Shaping a small helical binder for EngB

The target is the probable GTP-binding protein EngB from Pseudorhodoferax: MTAPASAAAAPAPSAAAVATGWLHTARFLTTAPQLQFLPALEVPEIAFVGRSNAGKSTCINTLTQQKQLAFASKKPGRTQHINLFALGKQGVTDAVLADLPGYGYAAVPKADKVRWQQVMANYLVTRENLQGIVLLCDPRLGLTELDEVLLEVVRPRVEQGLKFLLLLTKADKLTRMEASKALAIAKLNAGGGEAMLFSALKRQGIDAASQLLWRWAHPEAAAPAPAQ

The starting design is an 87-residue minibinder: MSERIEWLFKVRARLFLFAYLDDDDDDDDDDDEELFREYIDEMFDEVESIIKSDGENSIEFYQNLIDEQFEDLLEKLEKAKEEEEEE

Computed backbone of the complex, before any changes:
Amino acid sequence: MTAPASAAAAPAPSAAAVATGWLHTARFLTTAPQLQFLPALEVPEIAFVGRSNAGKSTCINTLTQQKQLAFASKKPGRTQHINLFALGKQGVTDAVLADLPGYGYAAVPKADKVRWQQVMANYLVTRENLQGIVLLCDPRLGLTELDEVLLEVVRPRVEQGLKFLLLLTKADKLTRMEASKALAIAKLNAGGGEAMLFSALKRQGIDAASQLLWRWAHPEAAAPAPAQ
Amino acid sequence: MSERIEWLFKVRARLFLFAYLDDDDDDDDDDDEELFREYIDEMFDEVESIIKSDGENSIEFYQNLIDEQFEDLLEKLEKAKEEEEEE
Repeated sequence: MTAPASAAAAPAPSAAAVATGWLHTARFLTTAPQLQFLPALEVPEIAFVGRSNAGKSTCINTLTQQKQLAFASKKPGRTQHINLFALGKQGVTDAVLADLPGYGYAAVPKADKVRWQQVMANYLVTRENLQGIVLLCDPRLGLTELDEVLLEVVRPRVEQGLKFLLLLTKADKLTRMEASKALAIAKLNAGGGEAMLFSALKRQGIDAASQLLWRWAHPEAAAPAPAQ
Repeated sequence: MSERIEWLFKVRARLFLFAYLDDDDDDDDDDDEELFREYIDEMFDEVESIIKSDGENSIEFYQNLIDEQFEDLLEKLEKAKEEEEEE
């Protein structure tokens, strides 16, 4: 009896390798100045939000392993837009990342701040295919009042099943004790969501965050296959 | 639904206050804050009244209503500041 696949197969890729490989497929999809200009999509969408200084662009570029994918932080004076990036092998999109504009930037007129916060709140509350939110926070600075308001805005959706991750960026700047304390506090603030330490510089937390995002986008594929 | 819409309104009001009144300028915030709260109370009563009178409107309807309310408020506040500066 033949066993055509009887050669010793390479081990199945680890959960981390599956997730990081998937994130590496990220490619620019579109940009929009307002919610009504975003395409209606049926694939899961994961939004990245946070203060302008929290390291959001670096985090996205680190997770996707693409040096210049998220570049809003390098083009001052440009209108802030929501940027969408498609994920999926061979151009078949199975999920989308949304890079929302950073907030707390003091150099914009009051009317623009108000309008941006309006767009942000409406997106976070009503975007139908939004599957999860990653809120980036520098733990040395803590949650701002605006971060706390955003937590309040998303809470009803998180209670209805929206996924949430509080990602503590620049964790390499903390001692072990400081990191443990910041993480414990972040878990409390995340409520029913998750909290993680992350450092692009030391490449800390990349595998854990990548696997979480993969599971958010592929809920039926997230569990390991049963042992054969 | 009504709890989610009312909560969205309160968060939008809090965001508006944060963006408009707590700017770096530190103007006469106490007086503006009282007038702002009077406007906010009237706007919230309008939203509540519409919720109670018609329970079939979508969340998109209330988003648009609230967006228009805060755009109108911004215009009122900007006009008031322009008139003070001309005097």

The site on EngB is mostly helical. It centers on the stretch from Lys110 to Thr126 and a second running from Glu145 to Pro156, with Tyr103 in a nearby loop. Every substitution is in the binder, and residues numbered above 87 always belong to the target. All structures and binding effects here are computed, with none measured.

Is the binder predicted to hold EngB more or less avidly with Tyr20 to Phe in its first helix, plus Asp67 to His and Leu74 to Ile in its third? The start has no reliable docked position, so the old contacts are unknown. Less avidly. The variant is just as hard to place, leaving no contacts to explain the drop, and the start remains the current lead.

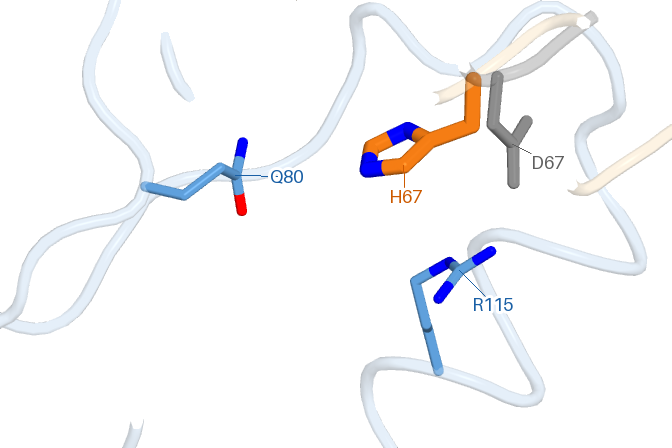
Asp67 to His near target Gln80 and Arg115, with the old binder laid onto the new pose, the old side chain gray, the new one orange and target residues blue. Here and below, any dashes link polar atoms that lie close in one sampled model; the text counts only contacts that most of the models share.

Good or bad for predicted binding: Asp24 to Ser in a loop, with Leu74 to Phe? Neither old residue has a known partner. Good, and this becomes the current lead. The binder now settles on the site, with Phe74 against Lys110, Ala111 and Val114, and Ser24 grazing Lys110. The ring plausibly suits that patch of hydrocarbon, which includes the lysine's stem, though either substitution could be responsible.

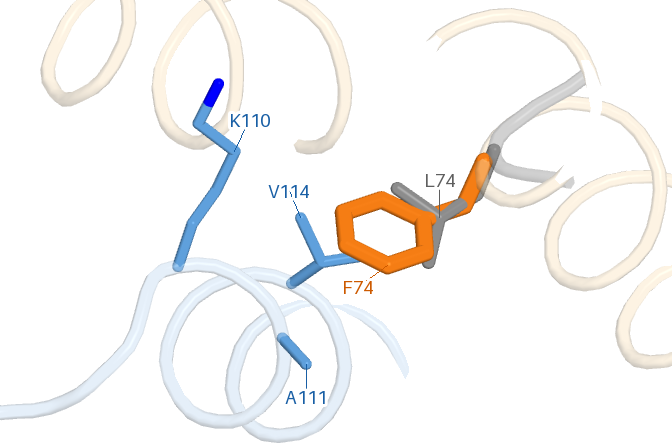
Leu74 to Phe beside target Lys110, Ala111 and Val114.

Would Leu8 to Met and Asn64 to Asp strengthen the modelled grip? Leu8, in the first helix, rests on Val125, while Asn64, in the third, brushes the target's Gln36. No, they weaken it and are dropped. The binding position becomes uncertain, perhaps because flexible methionine fits Val125 less snugly, or because the added charge is unwelcome.

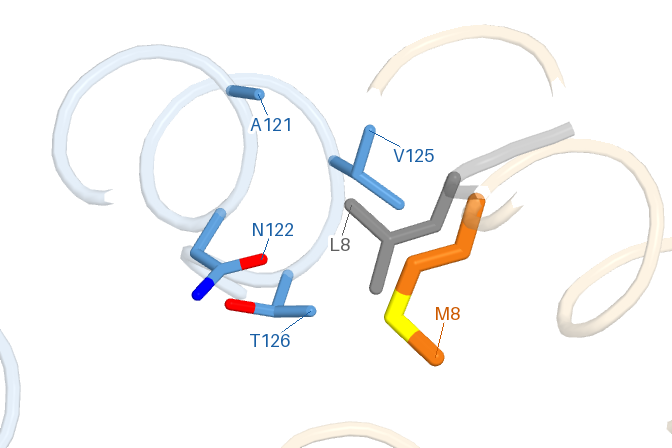
Leu8 to Met near target Ala121, Asn122, Val125 and Thr126.

Should we expect tighter or looser binding from Phe16 to Tyr with Asp67 to Tyr? Phe16 lies against Val114, and Asp67 meets Gln118 and hydrogen-bonds to Asn122. Far looser, with no dependable docking, so the current lead stays. A hydroxyl may be awkward beside the valine, and a bulky ring may crowd the aspartate's polar niche.

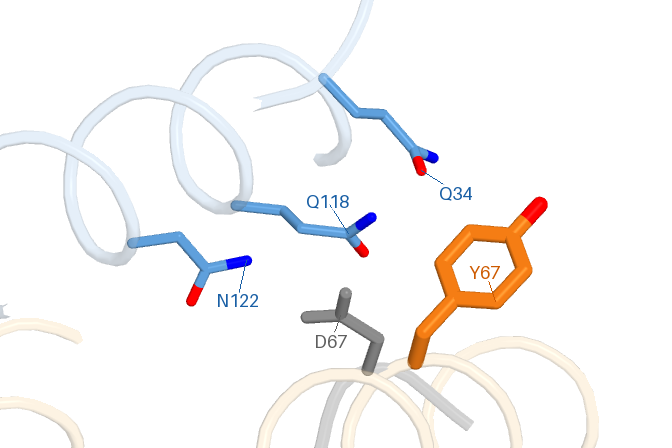
Asp67 to Tyr near target Gln118 and Asn122, with the variant laid onto the earlier design's pose.

Do Phe16 to Gln, Glu71 to Met and Phe74 to Val help or hurt predicted binding? Both phenylalanines touch Val114, and Glu71, in the third helix, only skims Gln118. They hurt badly and are discarded. The variant has no clear placement. Removing both rings probably strips nonpolar cover from Val114, although the methionine may share the blame.

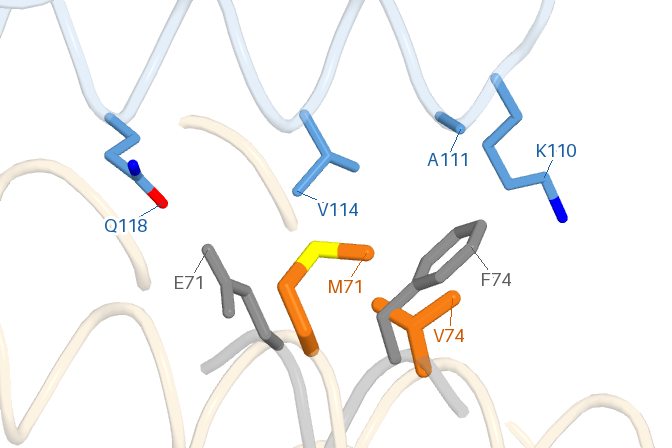
Phe74 to Val and Glu71 to Met near target Lys110, Ala111, Val114 and Gln118, with the variant laid onto the earlier design's pose.

Would Leu15 to Glu and Asp22 to Asn, both in the first helix, firm up the computed hold? Leu15 nestles among Gln117, Ala121 and Val149, while Asp22 has no lasting partner. No, they weaken it greatly and are left behind. The binder no longer docks convincingly. The likely cause is glutamate, since burying a charge in a largely nonpolar hollow means shedding water for little return.

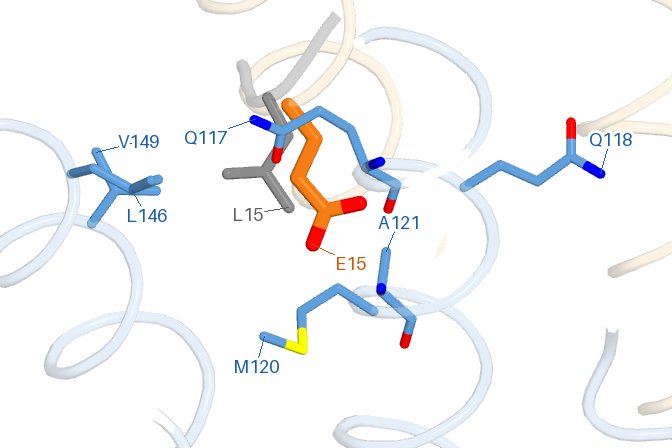
Leu15 to Glu among target Gln117, Met120, Ala121 and Val149, with the variant laid onto the earlier design's pose.

Is binding predicted to be more or less avid with Arg12 to His and Glu71 to Asn? Arg12, in the first helix, leans on Gln118 and Ala121, and Glu71 hardly reaches Gln118. Far more avid, making this the current lead. His12 keeps those neighbors and hydrogen-bonds to Gln117 and Asn122, while Asn71 hydrogen-bonds to Gln118. Leu15 also gains Trp116 and Met120, and Ala19 reaches Trp116. Shorter polar side chains seem to match the target's amides and let the helix sit closer, though the credit cannot be divided.

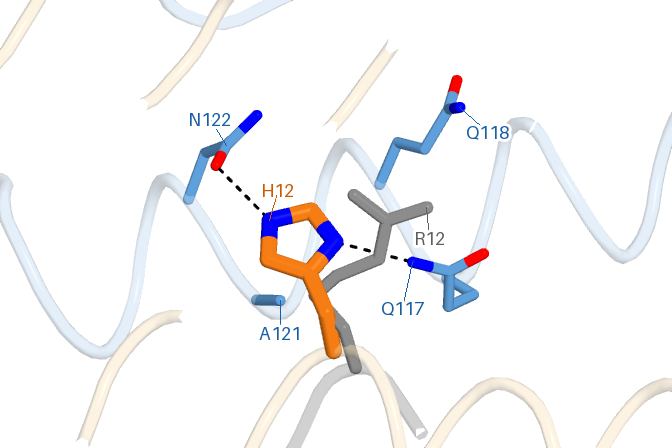
Arg12 to His beside target Gln117, Gln118, Ala121 and Asn122.

Good or bad, by prediction: His12 to Tyr, Tyr20 to Glu and Phe74 to Met? His12 bonds to Gln117 and Asn122, and both Tyr20 and Phe74 lie against Lys110. Very bad, so none is kept. The docking becomes unreliable. Tyrosine probably cannot reproduce histidine's bonding geometry, and losing the rings around Lys110 may add to the damage.

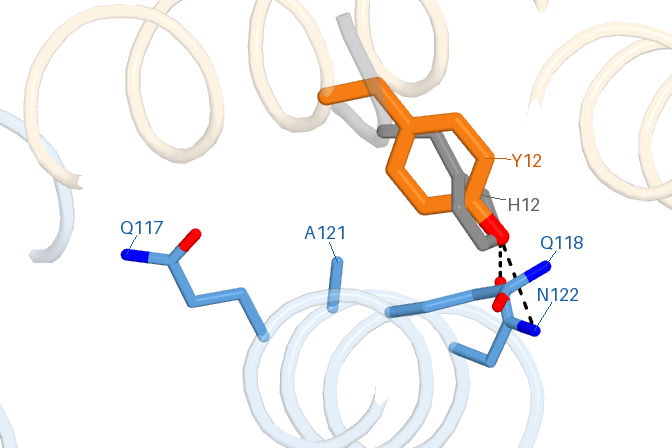
His12 to Tyr near target Gln117, Gln118, Ala121 and Asn122.

Would Arg4 to Glu, Leu8 to Ile and Ala19 to Thr improve the modelled grip? Along the first helix, Arg4 forms a salt bridge with Glu128 and bonds to the Thr126 backbone, Leu8 covers Val125 and Thr126, and Ala19 meets Lys113 and Trp116. No, the grip is much weaker, and the current lead stands. Glu4 finds no steady partner, Ile8 keeps its neighbors, and Thr19 loses Lys113. Glu128 may repel the new acid, and isoleucine and threonine, which branch next to the backbone, may suit the helix less well.

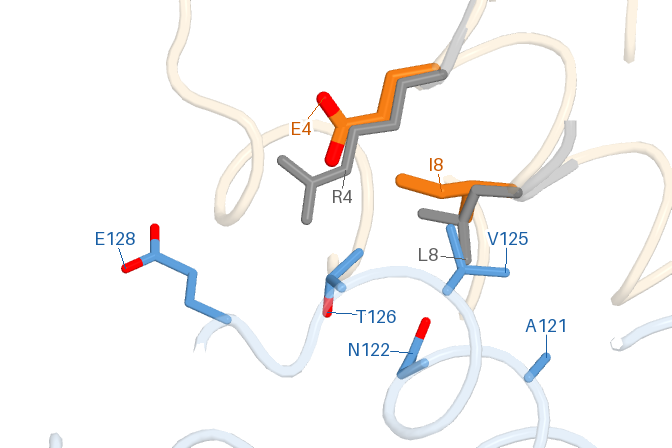
Leu8 to Ile and Arg4 to Glu near target Val125, Thr126 and Glu128.

Is a variant with Arg14 to Tyr and Phe74 to Met expected to bind more or less tightly? Arg14, in the first helix, lies on Val149 and pairs with Glu152, while Phe74 covers Lys110, Ala111 and Val114. Much less tightly, so it is set aside. It has no trustworthy placement. Losing the salt bridge is a plausible cause, but Met74 has now appeared in two large losses and is also suspect.

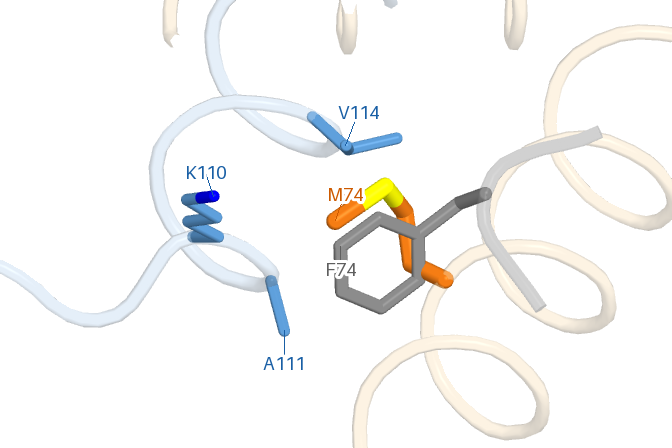
Phe74 to Met near target Lys110, Ala111 and Val114, with the variant laid onto the earlier design's pose.

Are Ala19 to Leu and Asp67 to Asn good or bad for computed binding? Ala19 touches Lys113 and Trp116, and Asp67 hydrogen-bonds to Gln118 and Asn122. Neither, and the current lead is unchanged. Leu19 additionally reaches Tyr103 and Gln117, but Leu15 loses Met120, which may offset that gain. Asn67 preserves the aspartate's bonds, suggesting that size and polarity matter more here than charge.

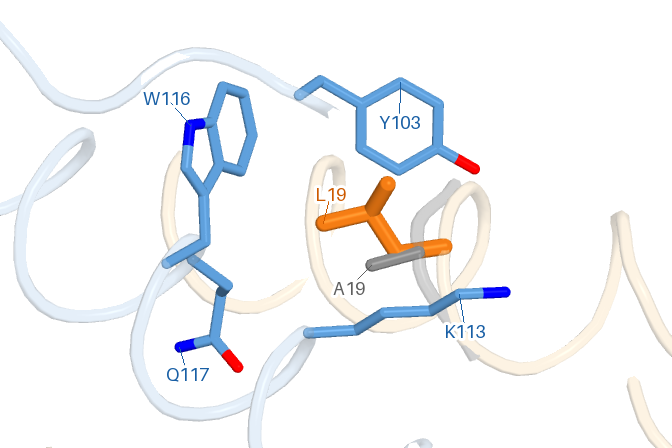
Ala19 to Leu among target Tyr103, Lys113, Trp116 and Gln117.

Would Arg4 to Phe and Asp67 to Glu tighten the predicted hold? Arg4 engages Thr126 and Glu128, while Asp67 engages Gln118 and Asn122. No, they loosen it and are not adopted. Phe4 trades polar bonds for resting on Val125 and Thr126, and Glu67 keeps the aspartate's partners. His12 and Leu15 gain contacts while Ala19 loses Trp116. These mixed shifts do not clearly explain the decline.

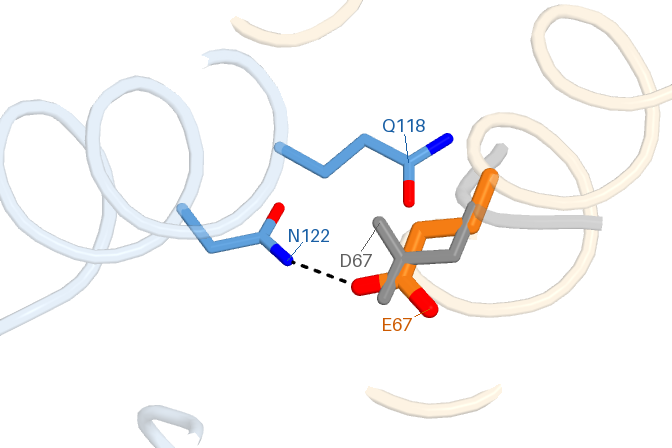
Asp67 to Glu beside target Gln118 and Asn122.

Should binding be more or less avid, as modelled, with Arg4 to Lys, Val11 to Ala and Glu84 to Arg? Arg4 holds Thr126 and Glu128, Val11 in the first helix touches Ala121, Val125 and Val153, and Glu84 in the third has no regular partner. More avid, and this step gives the new current lead. Lys4 simply lies on Val125, Ala11 keeps only Val153, and Arg84 stays unengaged. Elsewhere, Leu15 picks up Val149 and Val153, and the binder's Asp26 forms a salt bridge with Lys110. The smaller alanine may let the helix settle better, but its effect is not isolated.

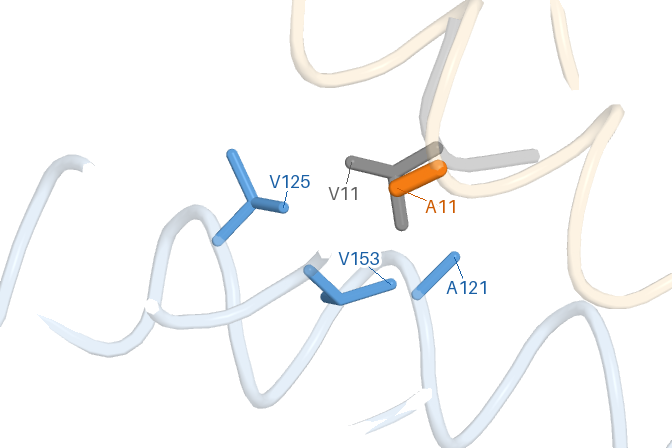
Val11 to Ala near target Ala121, Val125 and Val153.

Good or bad for expected binding: Ala11 to Pro with Asp67 to Ala? Ala11 sits on Val153, and Asp67 bonds to Gln118 and Asn122. Very bad, and both are rejected. Pro11 touches Val125 as well as Val153, but Lys4 loses Val125 and the binder's Trp7 lets go of Val153. Ala67 still meets Gln118 but makes no hydrogen bonds. Proline probably distorts the first helix, while alanine removes a polar anchor from the third.

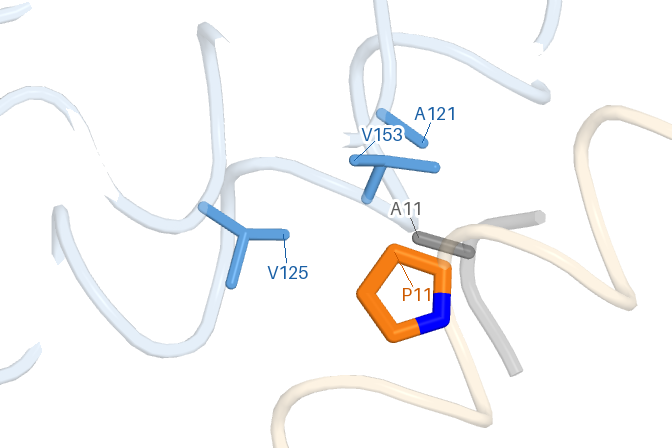
Ala11 to Pro near target Ala121, Val125 and Val153.

Would Lys4 to Arg, Gln69 to Phe and Phe74 to Leu strengthen predicted binding? Lys4 touches Val125, Gln69 in the third helix has no steady partner, and Phe74 covers Lys110, Ala111 and Val114. No, binding stays roughly where it was, so the current lead is retained. Arg4 regains Glu128, Phe69 stays unengaged, and Leu74 covers the same patch, while Ala19 loses Lys113 and Asp26 loses Lys110. At this stage, position 74 apparently does not need a ring.

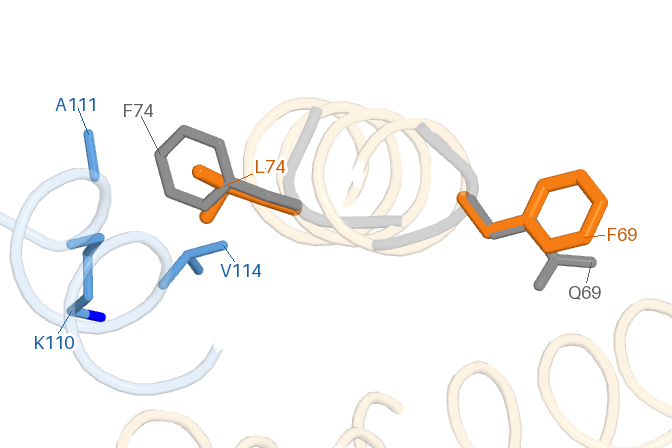
Phe74 to Leu and Gln69 to Phe, with target Lys110, Ala111 and Val114 drawn.

The best design overall carries Arg4 to Lys, Val11 to Ala, Arg12 to His, Asp24 to Ser, Glu71 to Asn, Leu74 to Phe and Glu84 to Arg. It is predicted to bind far better than the start, through a confidently modelled interface: MSEKIEWLFKAHARLFLFAYLDDSDDDDDDDDEELFREYIDEMFDEVESIIKSDGENSIEFYQNLIDEQFNDLFEKLEKAKEEREEE

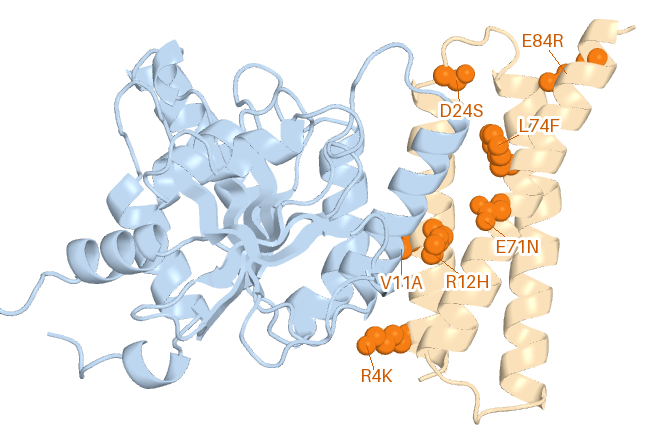
The final complex, with EngB pale blue, the binder pale orange and side chains that differ from the start as orange spheres.

For this target, the predictions favor an unbroken first helix with a nonpolar face. Trp7, Leu8 and a small Ala11 meet the region around Val125 and Val153, Leu15 lies among Trp116, Met120 and Val149, and Phe18 and Ala19 reach Tyr103 and Trp116. Phe16 and either Phe or Leu at 74 cover Val114. The target's Gln117, Gln118 and Asn122 appear to want compact hydrogen-bonding partners: His12, Asp or Asn at 67, and Asn71. At the edges, the favored designs have Lys or Arg at 4, Arg14 facing Glu152, and Asp26 facing Lys110.

The predictions argue against acids at 4 or 15, proline at 11, tyrosine at 12 or 14, more polar replacements for Phe16, bulky or nonpolar residues at 67, and Met or Val at 74. Each was tried alongside other substitutions, so these warnings are inferences about the individual positions.